# Side-chain replacements in a minibinder against YdeE

The target is the putative transcriptional regulator YdeE from Thermoactinomycetaceae, or possibly one domain of it.

Target sequence: MQGRILTKESFQFMGIGWTGPYTMSREIPHIWENFISRIKEIPNQVQPGVFVSPCHDRVTDFTCYIGVEVDSANQVPKGMLTLTVPTQRYAVFVHKGPIKTTPETYRKAWTWIERMGYIKDHSTLGLEVFDKRYIPSIDDPGSPDNMYEIYIPIKKK

Starting binder sequence: MKVKRLVLRVEDEDGNILEEEASDGNGDPAPYSPEYEDDRVSAELRKDPDGEVTLIVRIKKEPPTPEDVEEARDWARQILRYLFAYGEDDD

The predicted pose of the binder on its target:
Amino acid sequence: MQGRILTKESFQFMGIGWTGPYTMSREIPHIWENFISRIKEIPNQVQPGVFVSPCHDRVTDFTCYIGVEVDSANQVPKGMLTLTVPTQRYAVFVHKGPIKTTPETYRKAWTWIERMGYIKDHSTLGLEVFDKRYIPSIDDPGSPDNMYEIYIPIKKK
Amino acid sequence: MKVKRLVLRVEDEDGNILEEEASDGNGDPAPYSPEYEDDRVSAELRKDPDGEVTLIVRIKKEPPTPEDVEEARDWARQILRYLFAYGEDDD
């Protein structure tokens, strides 16, 4: 599997946050459905049609953000939030296949990152970036043709 | 079986516990038992009759470094997220 390394400059995120235990992750597809139904409430998207999901994993639970990059954070729809995602170096990989197989892509990405002389930066958010090749809640998560990007924060050993 | 307690465990090749994290379960049963193996790691899910579910990630590199353990822990968390979000019964 081939990855690529890039630095993504700081950006403003707007969307919906969810925090809960891993055993309740089935709620995440419903959050996607809710967010997508409200996309027209956000007219200042930097890249229409592209969705960003920052995630932060902890011991007992995790927080998942579902939204878009915006050019300003001034008008936040009810029930949404904004945050600044900091400038960060990432290893970027394309997942291809059923969504449930994503952990295998992360496993291969881990091997690639180590081989290239990097380690994961555990202090920052990972990102998943979606476009027309797979839109959560709209496209079939079981399709072998689904594609989306995973962004793994990295730093030099 | 409804998950009563969820355990995430990282082991070395000999089965020694390198890291273990536990939490109360309060969700649906695990929809399937993931299994994974390659030349560097393995993962398996154990379901105990008392409602304890343990995801074990085993590192085959000897000796494992602290970074190996940290990566394995993060990968185990990824497995849990997708298992409960997108898992299907059986297989």

All structures and binding effects here are computed rather than measured, and may be mistaken.

## Trial 1: D74E+Y86E

On the binder's helix, D74 forms a salt bridge with target K120 and a hydrogen bond with H122, while Y86 nestles among target P29, I99, K100 and P141. The pair is expected to hurt, so the starting design remains the parent, the best so far. E74 keeps both polar links and reaches target W110, but E86 only grazes target I99 and P141. Trading a ring for a charge in this largely nonpolar patch is a likely cost, though E74 may contribute.

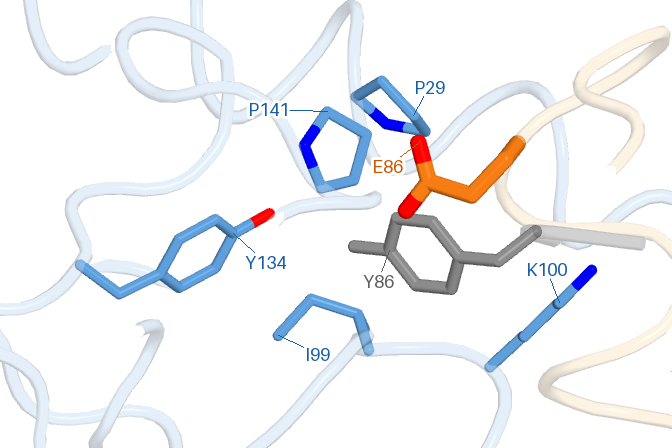
Binder Y86E near target P29, I99, K100 and P141, with the old side chain gray, the new one orange and target residues blue. Each close-up shows one of several predicted models, with close polar atoms joined by dashes; the text goes by what most predictions agree on, which may be fewer bonds.

## Trial 2: A22S+Y86F

Binder A22, on the second strand, just brushes target T60, and Y86 occupies the patch described above. This variant is inferior by the score. S22 finds no lasting partner, and F86 keeps target I99, K100 and P141 but loses P29. The tyrosine hydroxyl may supply useful reach, although its effect cannot be separated from the serine's.

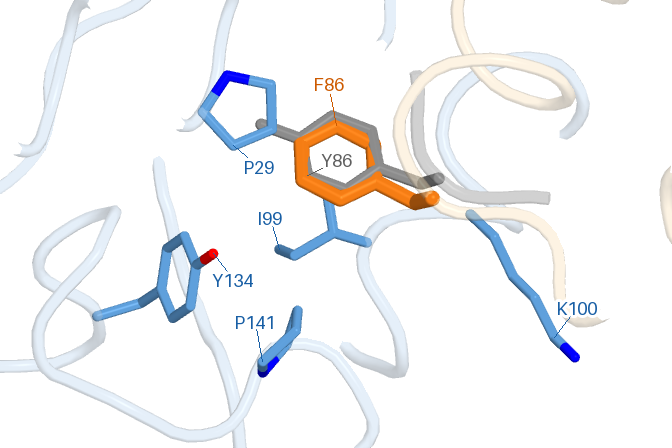
Binder Y86F among target P29, I99, K100 and P141.

## Trial 3: E67N+I79M

In the binder's helix, E67 hydrogen-bonds to target H122 and I79 rests on target P103. The computed effect is neutral, and the parent stays. N67 exchanges its bond for contact with target I119, while M79 still meets target P103. Both positions seem to allow some latitude.

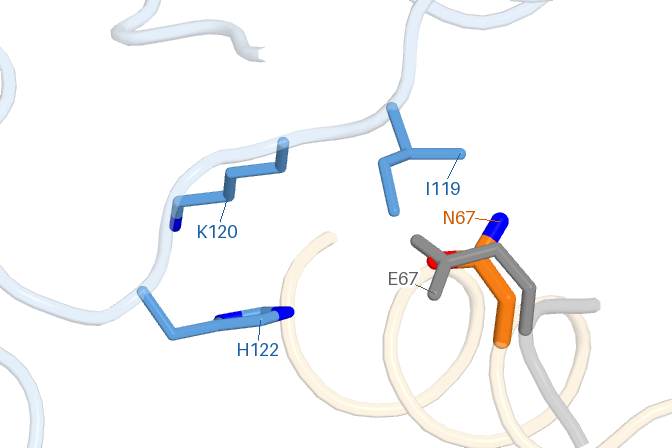
Binder E67N beside target I119, K120 and H122.

## Trial 4: A72N+D74T

Binder A72, also helical, has no stable target contact, whereas D74 engages target K120 and H122. The prediction hardly moves, and neither replacement is kept. T74 lets go of the target, N72 hydrogen-bonds to target R107, and binder D28 and D38 lose their salt bridges. Gains and losses may cancel, or the lost links may be worth little.

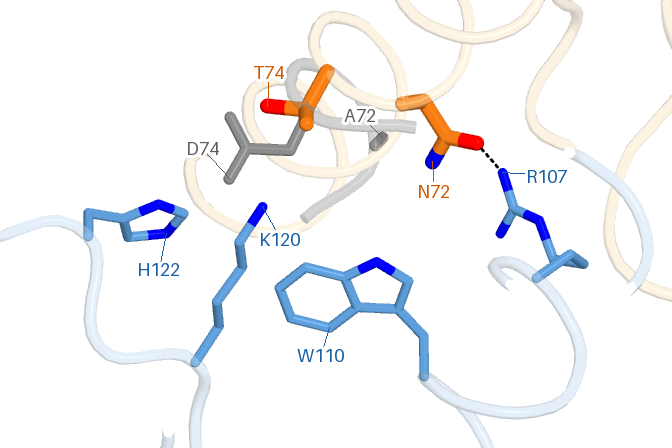
Binder A72N+D74T with target R107, W110, K120 and H122.

## Trial 5: E21V+R40D

The binder's strand residue E21 lies against target V59. Its loop residue R40 pairs with target E114 but sits near the positive charge of target R107. Together the replacements are predicted to stabilize the complex, and both enter the parent. V21 gives target V59 a nonpolar neighbor, and D40 turns repulsion from target R107 into a salt bridge. Either could account for the gain.

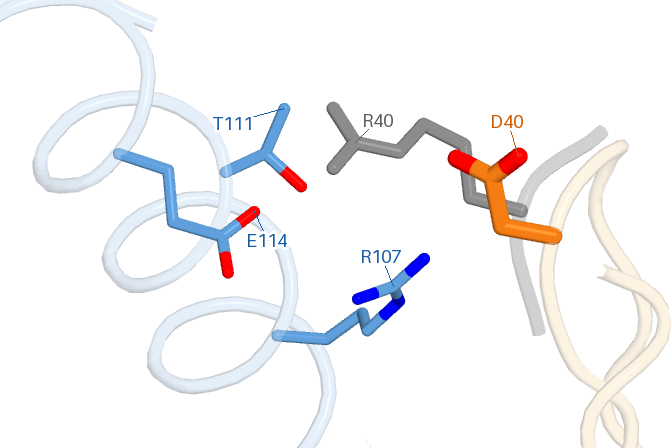
Binder R40D near target R107, T111 and E114.

## Trial 6: N26W+D38N

Binder N26, in a loop, hydrogen-bonds to the backbone of target T23, and D38, on the third strand, pairs with target R107. The combination is computed to be strongly unfavorable. W26 leans on target M24 without that bond, and N38 scarcely reaches target R107. Removing two well-matched polar interactions probably outweighs the new contacts.

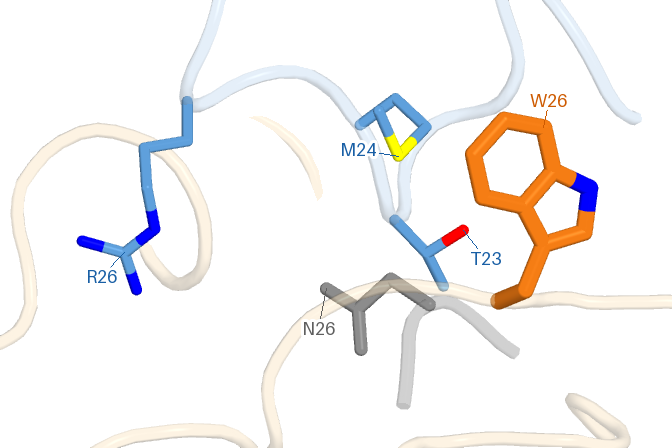
Binder N26W alongside target T23, M24 and R26.

## Trial 7: E70N+D74E

Binder E70 touches target H122, one helical turn from D74 and its links to target K120 and H122. The result is inferior to the parent by the score. N70 largely withdraws, while E74 keeps its polar links and adds packing, including against target W110. Weaker contact at binder position 70 could be responsible, but D74E has now appeared in two unfavorable pairs.

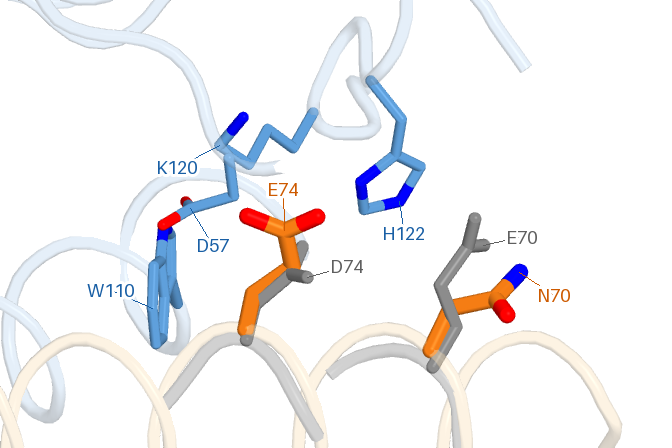
Binder E70N+D74E with target D57, W110, K120 and H122.

## Trial 8: N26Q+A85D

Binder N26 holds the backbone of target T23, and A85, late in the helix, sits against target S25. These replacements are expected to hurt considerably. The longer Q26 loses the hydrogen bond. D85 stays on target S25 and bonds to it through its backbone, but binder Y86 slips off target P29 and K100. A carboxylate may fit poorly here and disturb its neighbor.

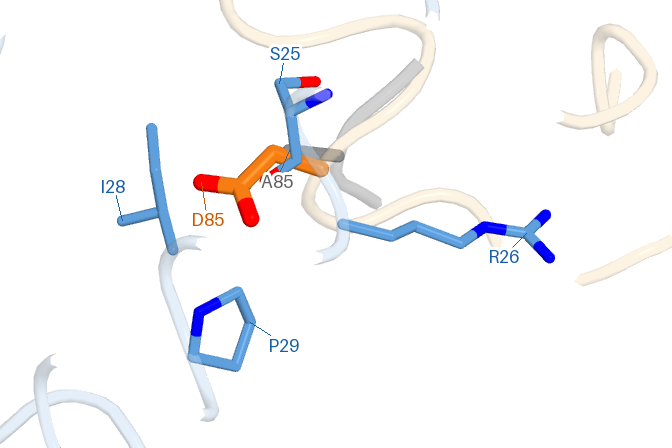
Binder A85D near target S25, R26, I28 and P29.

## Trial 9: E70N+R77W

Binder E70 contacts target H122, while R77 lies along target Y22 and D57 and hydrogen-bonds to the backbone of R58. The pair is predicted to destabilize the complex greatly. W77 touches target Y22 and V59 but loses the backbone bond and D57, and N70 again draws back. The drop exceeds that of trial 7, which shares E70N, suggesting that arginine's reach and charge matter here.

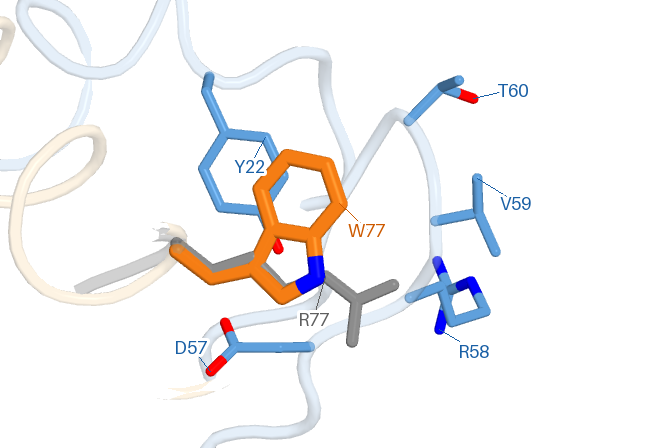
Binder R77W among target Y22, D57, R58 and V59.

## Trial 10: E70D+W75L

Binder E70 rests on target H122. In mid-helix, W75 lies against target R107 and hydrogen-bonds to the backbone of P103. The change is computed to be unfavorable. D70 gains a hydrogen bond to target H122 as binder D74 loses its own, and L75 shifts to target W110. Leucine lacks both the indole's donor and its broad face, which plausibly contributes.

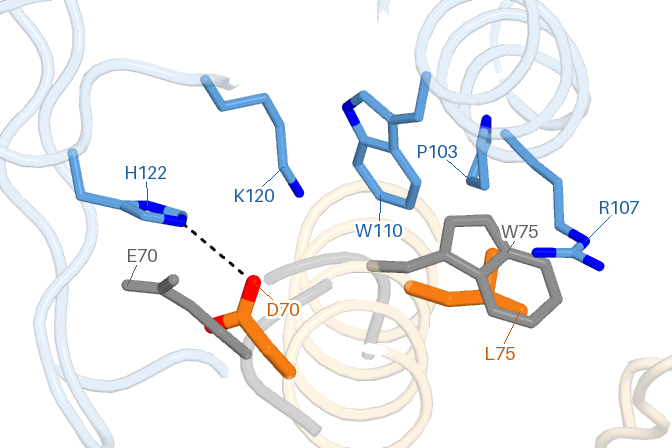
Binder E70D+W75L with target P103, R107, W110 and H122.

## Trial 11: Q78Y+F84V

On the binder's helix, Q78 meets target Y106, and F84 covers target Y22 and T23 while sharing a backbone hydrogen bond with R26. Replacing both is expected to hurt. Y78 adds target W110 and a hydrogen bond to D57, but V84 loses target Y22 and the backbone bond. The missing ring may be the cost, or the new tyrosine may be too bulky.

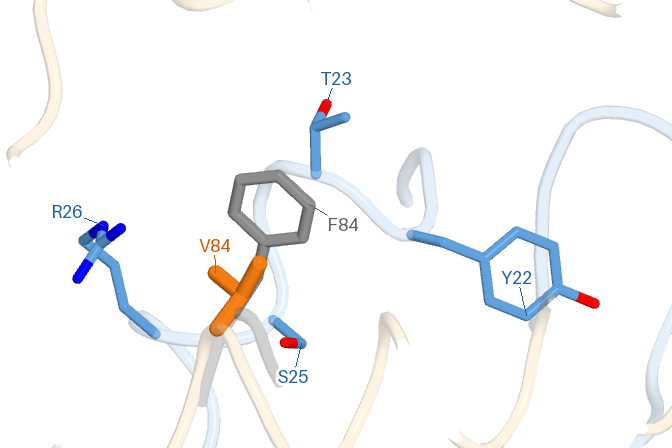
Binder F84V beside target Y22, T23, S25 and R26.

## Trial 12: D24R+A85S

Binder D24, on the second strand, skims target T23, and A85 abuts target S25. By the score, this variant is far inferior. Yet R24 makes a backbone hydrogen bond to target T23, and S85 hydrogen-bonds to target S25. Binder S23 and E70 lose their target contacts, but the contact changes do not readily explain so large a drop.

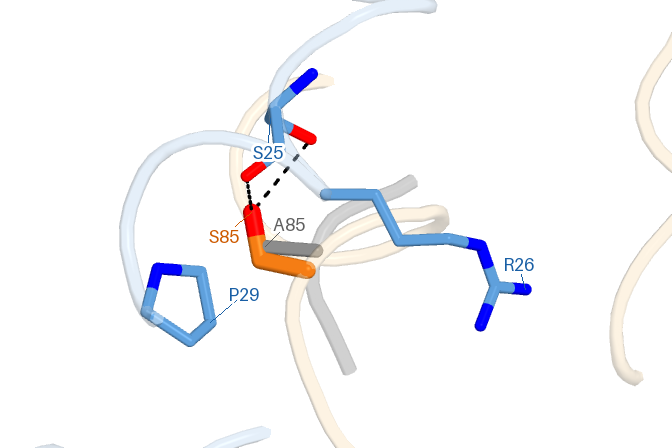
Binder A85S near target S25, R26 and P29.

## Trial 13: D24K+W75E

Binder D24 has only glancing contact with target T23, whereas W75 engages target P103 and R107. Marked destabilization of the complex is predicted. K24 remains peripheral. E75 gives up the backbone bond and pairs with target R107, while binder D40 loses its bridge to that arginine. The design seems to sacrifice the indole merely to relocate a salt bridge, though a positive charge at binder position 24 is also suspect after trial 12.

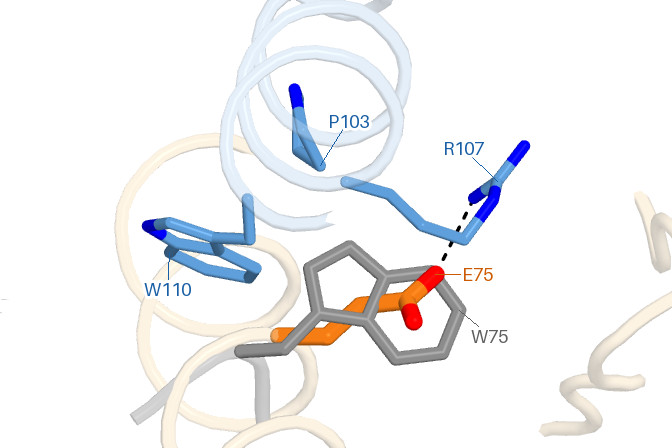
Binder W75E with target P103, R107 and W110.

## Trial 14: D28E+L80R

The binder's loop residue D28 forms a salt bridge with target R26, and its helical L80 leans on target Y22. The outcome is computed to be very unfavorable. E28 keeps the bridge and adds target T23 and M24, while R80 keeps target Y22 and bonds to the backbone of V59. Those contacts do not explain the loss; one possibility is that R80 crowds positive charge beside binder R77 and R81.

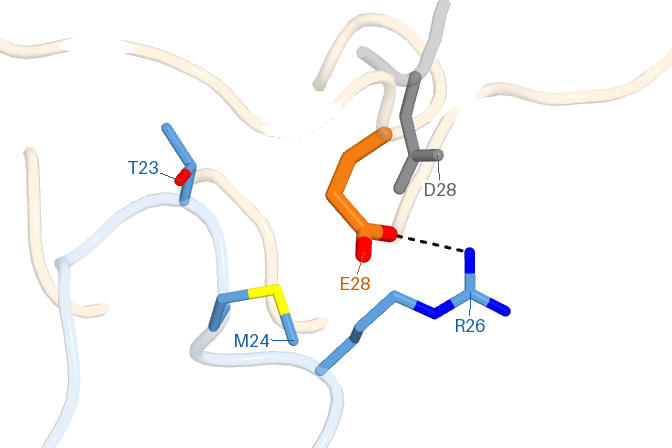
Binder D28E alongside target T23, M24 and R26.

## Trial 15: V41Y

Binder V41, on the fourth strand, touches target R107. This lone replacement is expected to help and is carried forward. Y41 contacts the same arginine, binder W75 and Q78 gain packing against target P103, and binder Y36 leaves target R107. An aromatic face probably suits the flat, charged guanidinium group better than valine does.

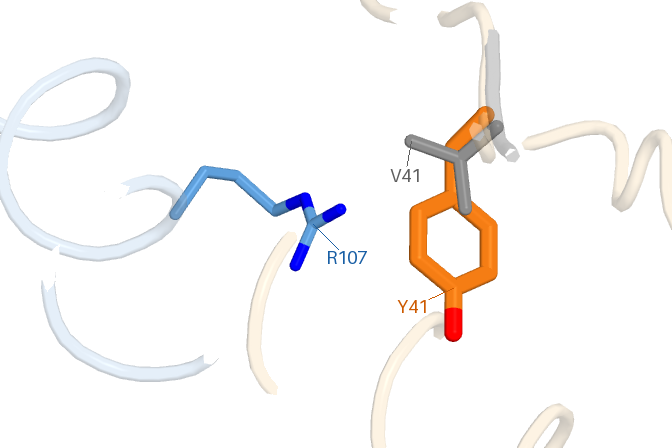
Binder V41Y next to target R107.

## Trial 16: D28V+Q78V

Binder D28 pairs with target R26, and Q78 now lies among target P103, Y106 and W110. The variant is superior by the score and becomes the parent. V28 trades its salt bridge for packing against target T23 and R26, V78 keeps the same neighbors, and binder R81 loses its bridge to target E128. A compact nonpolar residue likely suits the ring-lined site around binder position 78, though neither valine is tested alone.

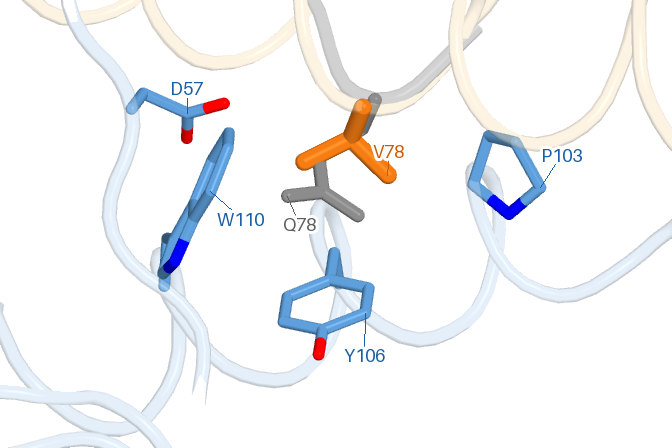
Binder Q78V among target D57, P103, Y106 and W110.

## Trial 17: S23Q+Y41F

Binder S23 sits against target T60, and Y41 against target R107. Predicted stability is essentially unchanged, so the parent stands. Q23 and F41 each retain their partner. Unless opposing effects cancel, the ring at binder position 41 appears to matter more than its hydroxyl.

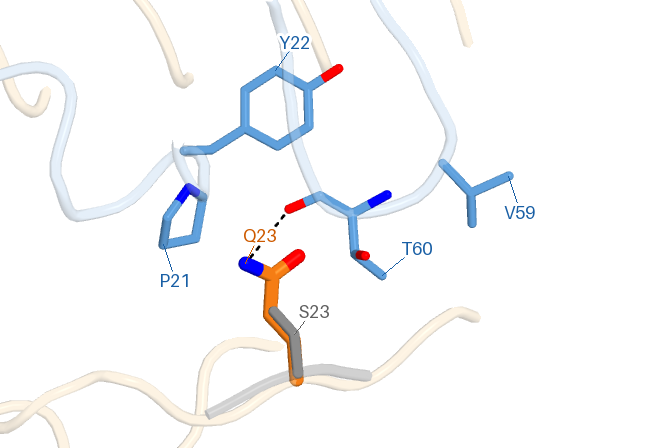
Binder S23Q near target P21, Y22, V59 and T60.

## The final design and what the target favors

The best design, from trial 16, carries E21V+D28V+R40D+V41Y+Q78V and is far superior to the start by the score, with a confidently predicted interface.

Final binder sequence: MKVKRLVLRVEDEDGNILEEVASDGNGVPAPYSPEYEDDDYSAELRKDPDGEVTLIVRIKKEPPTPEDVEEARDWARVILRYLFAYGEDDD

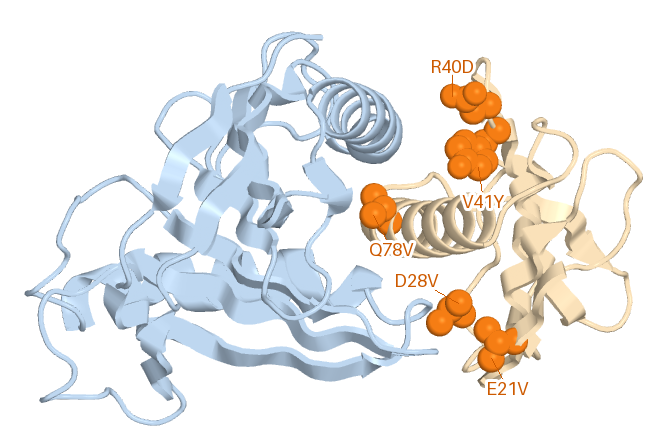
The final complex, with the target pale blue, the binder pale orange and side chains that differ from the start as orange spheres.

The binder's helix carries most of the modelled interface. Along it, the predictions favor tryptophan at 75 against target P103 and R107, arginine at 77 reaching the backbone of target R58, and a compact nonpolar residue at 78 against target Y106 and W110. They also favor keeping hydrophobic L80 and F84 on target Y22, small A85 beside target S25, and Y86 in the patch around target I99. Binder R81 and Y82 make extensive contacts but are never varied.

Outside the helix, the predictions favor surrounding target R107 with acids at binder positions 38 and 40 and an aromatic ring at 41. They also favor valines at binder positions 21 and 28, and a short amide at 26 to bond with target T23.

The predictions disfavor acids at binder positions 75, 85 and 86, positive charges at 24, 40 and 80, and shortening E70 or lengthening D74. Extra polar contacts alone are no assurance of a predicted gain. Only V41Y is tested in isolation, so the other preferences remain inferences from paired replacements.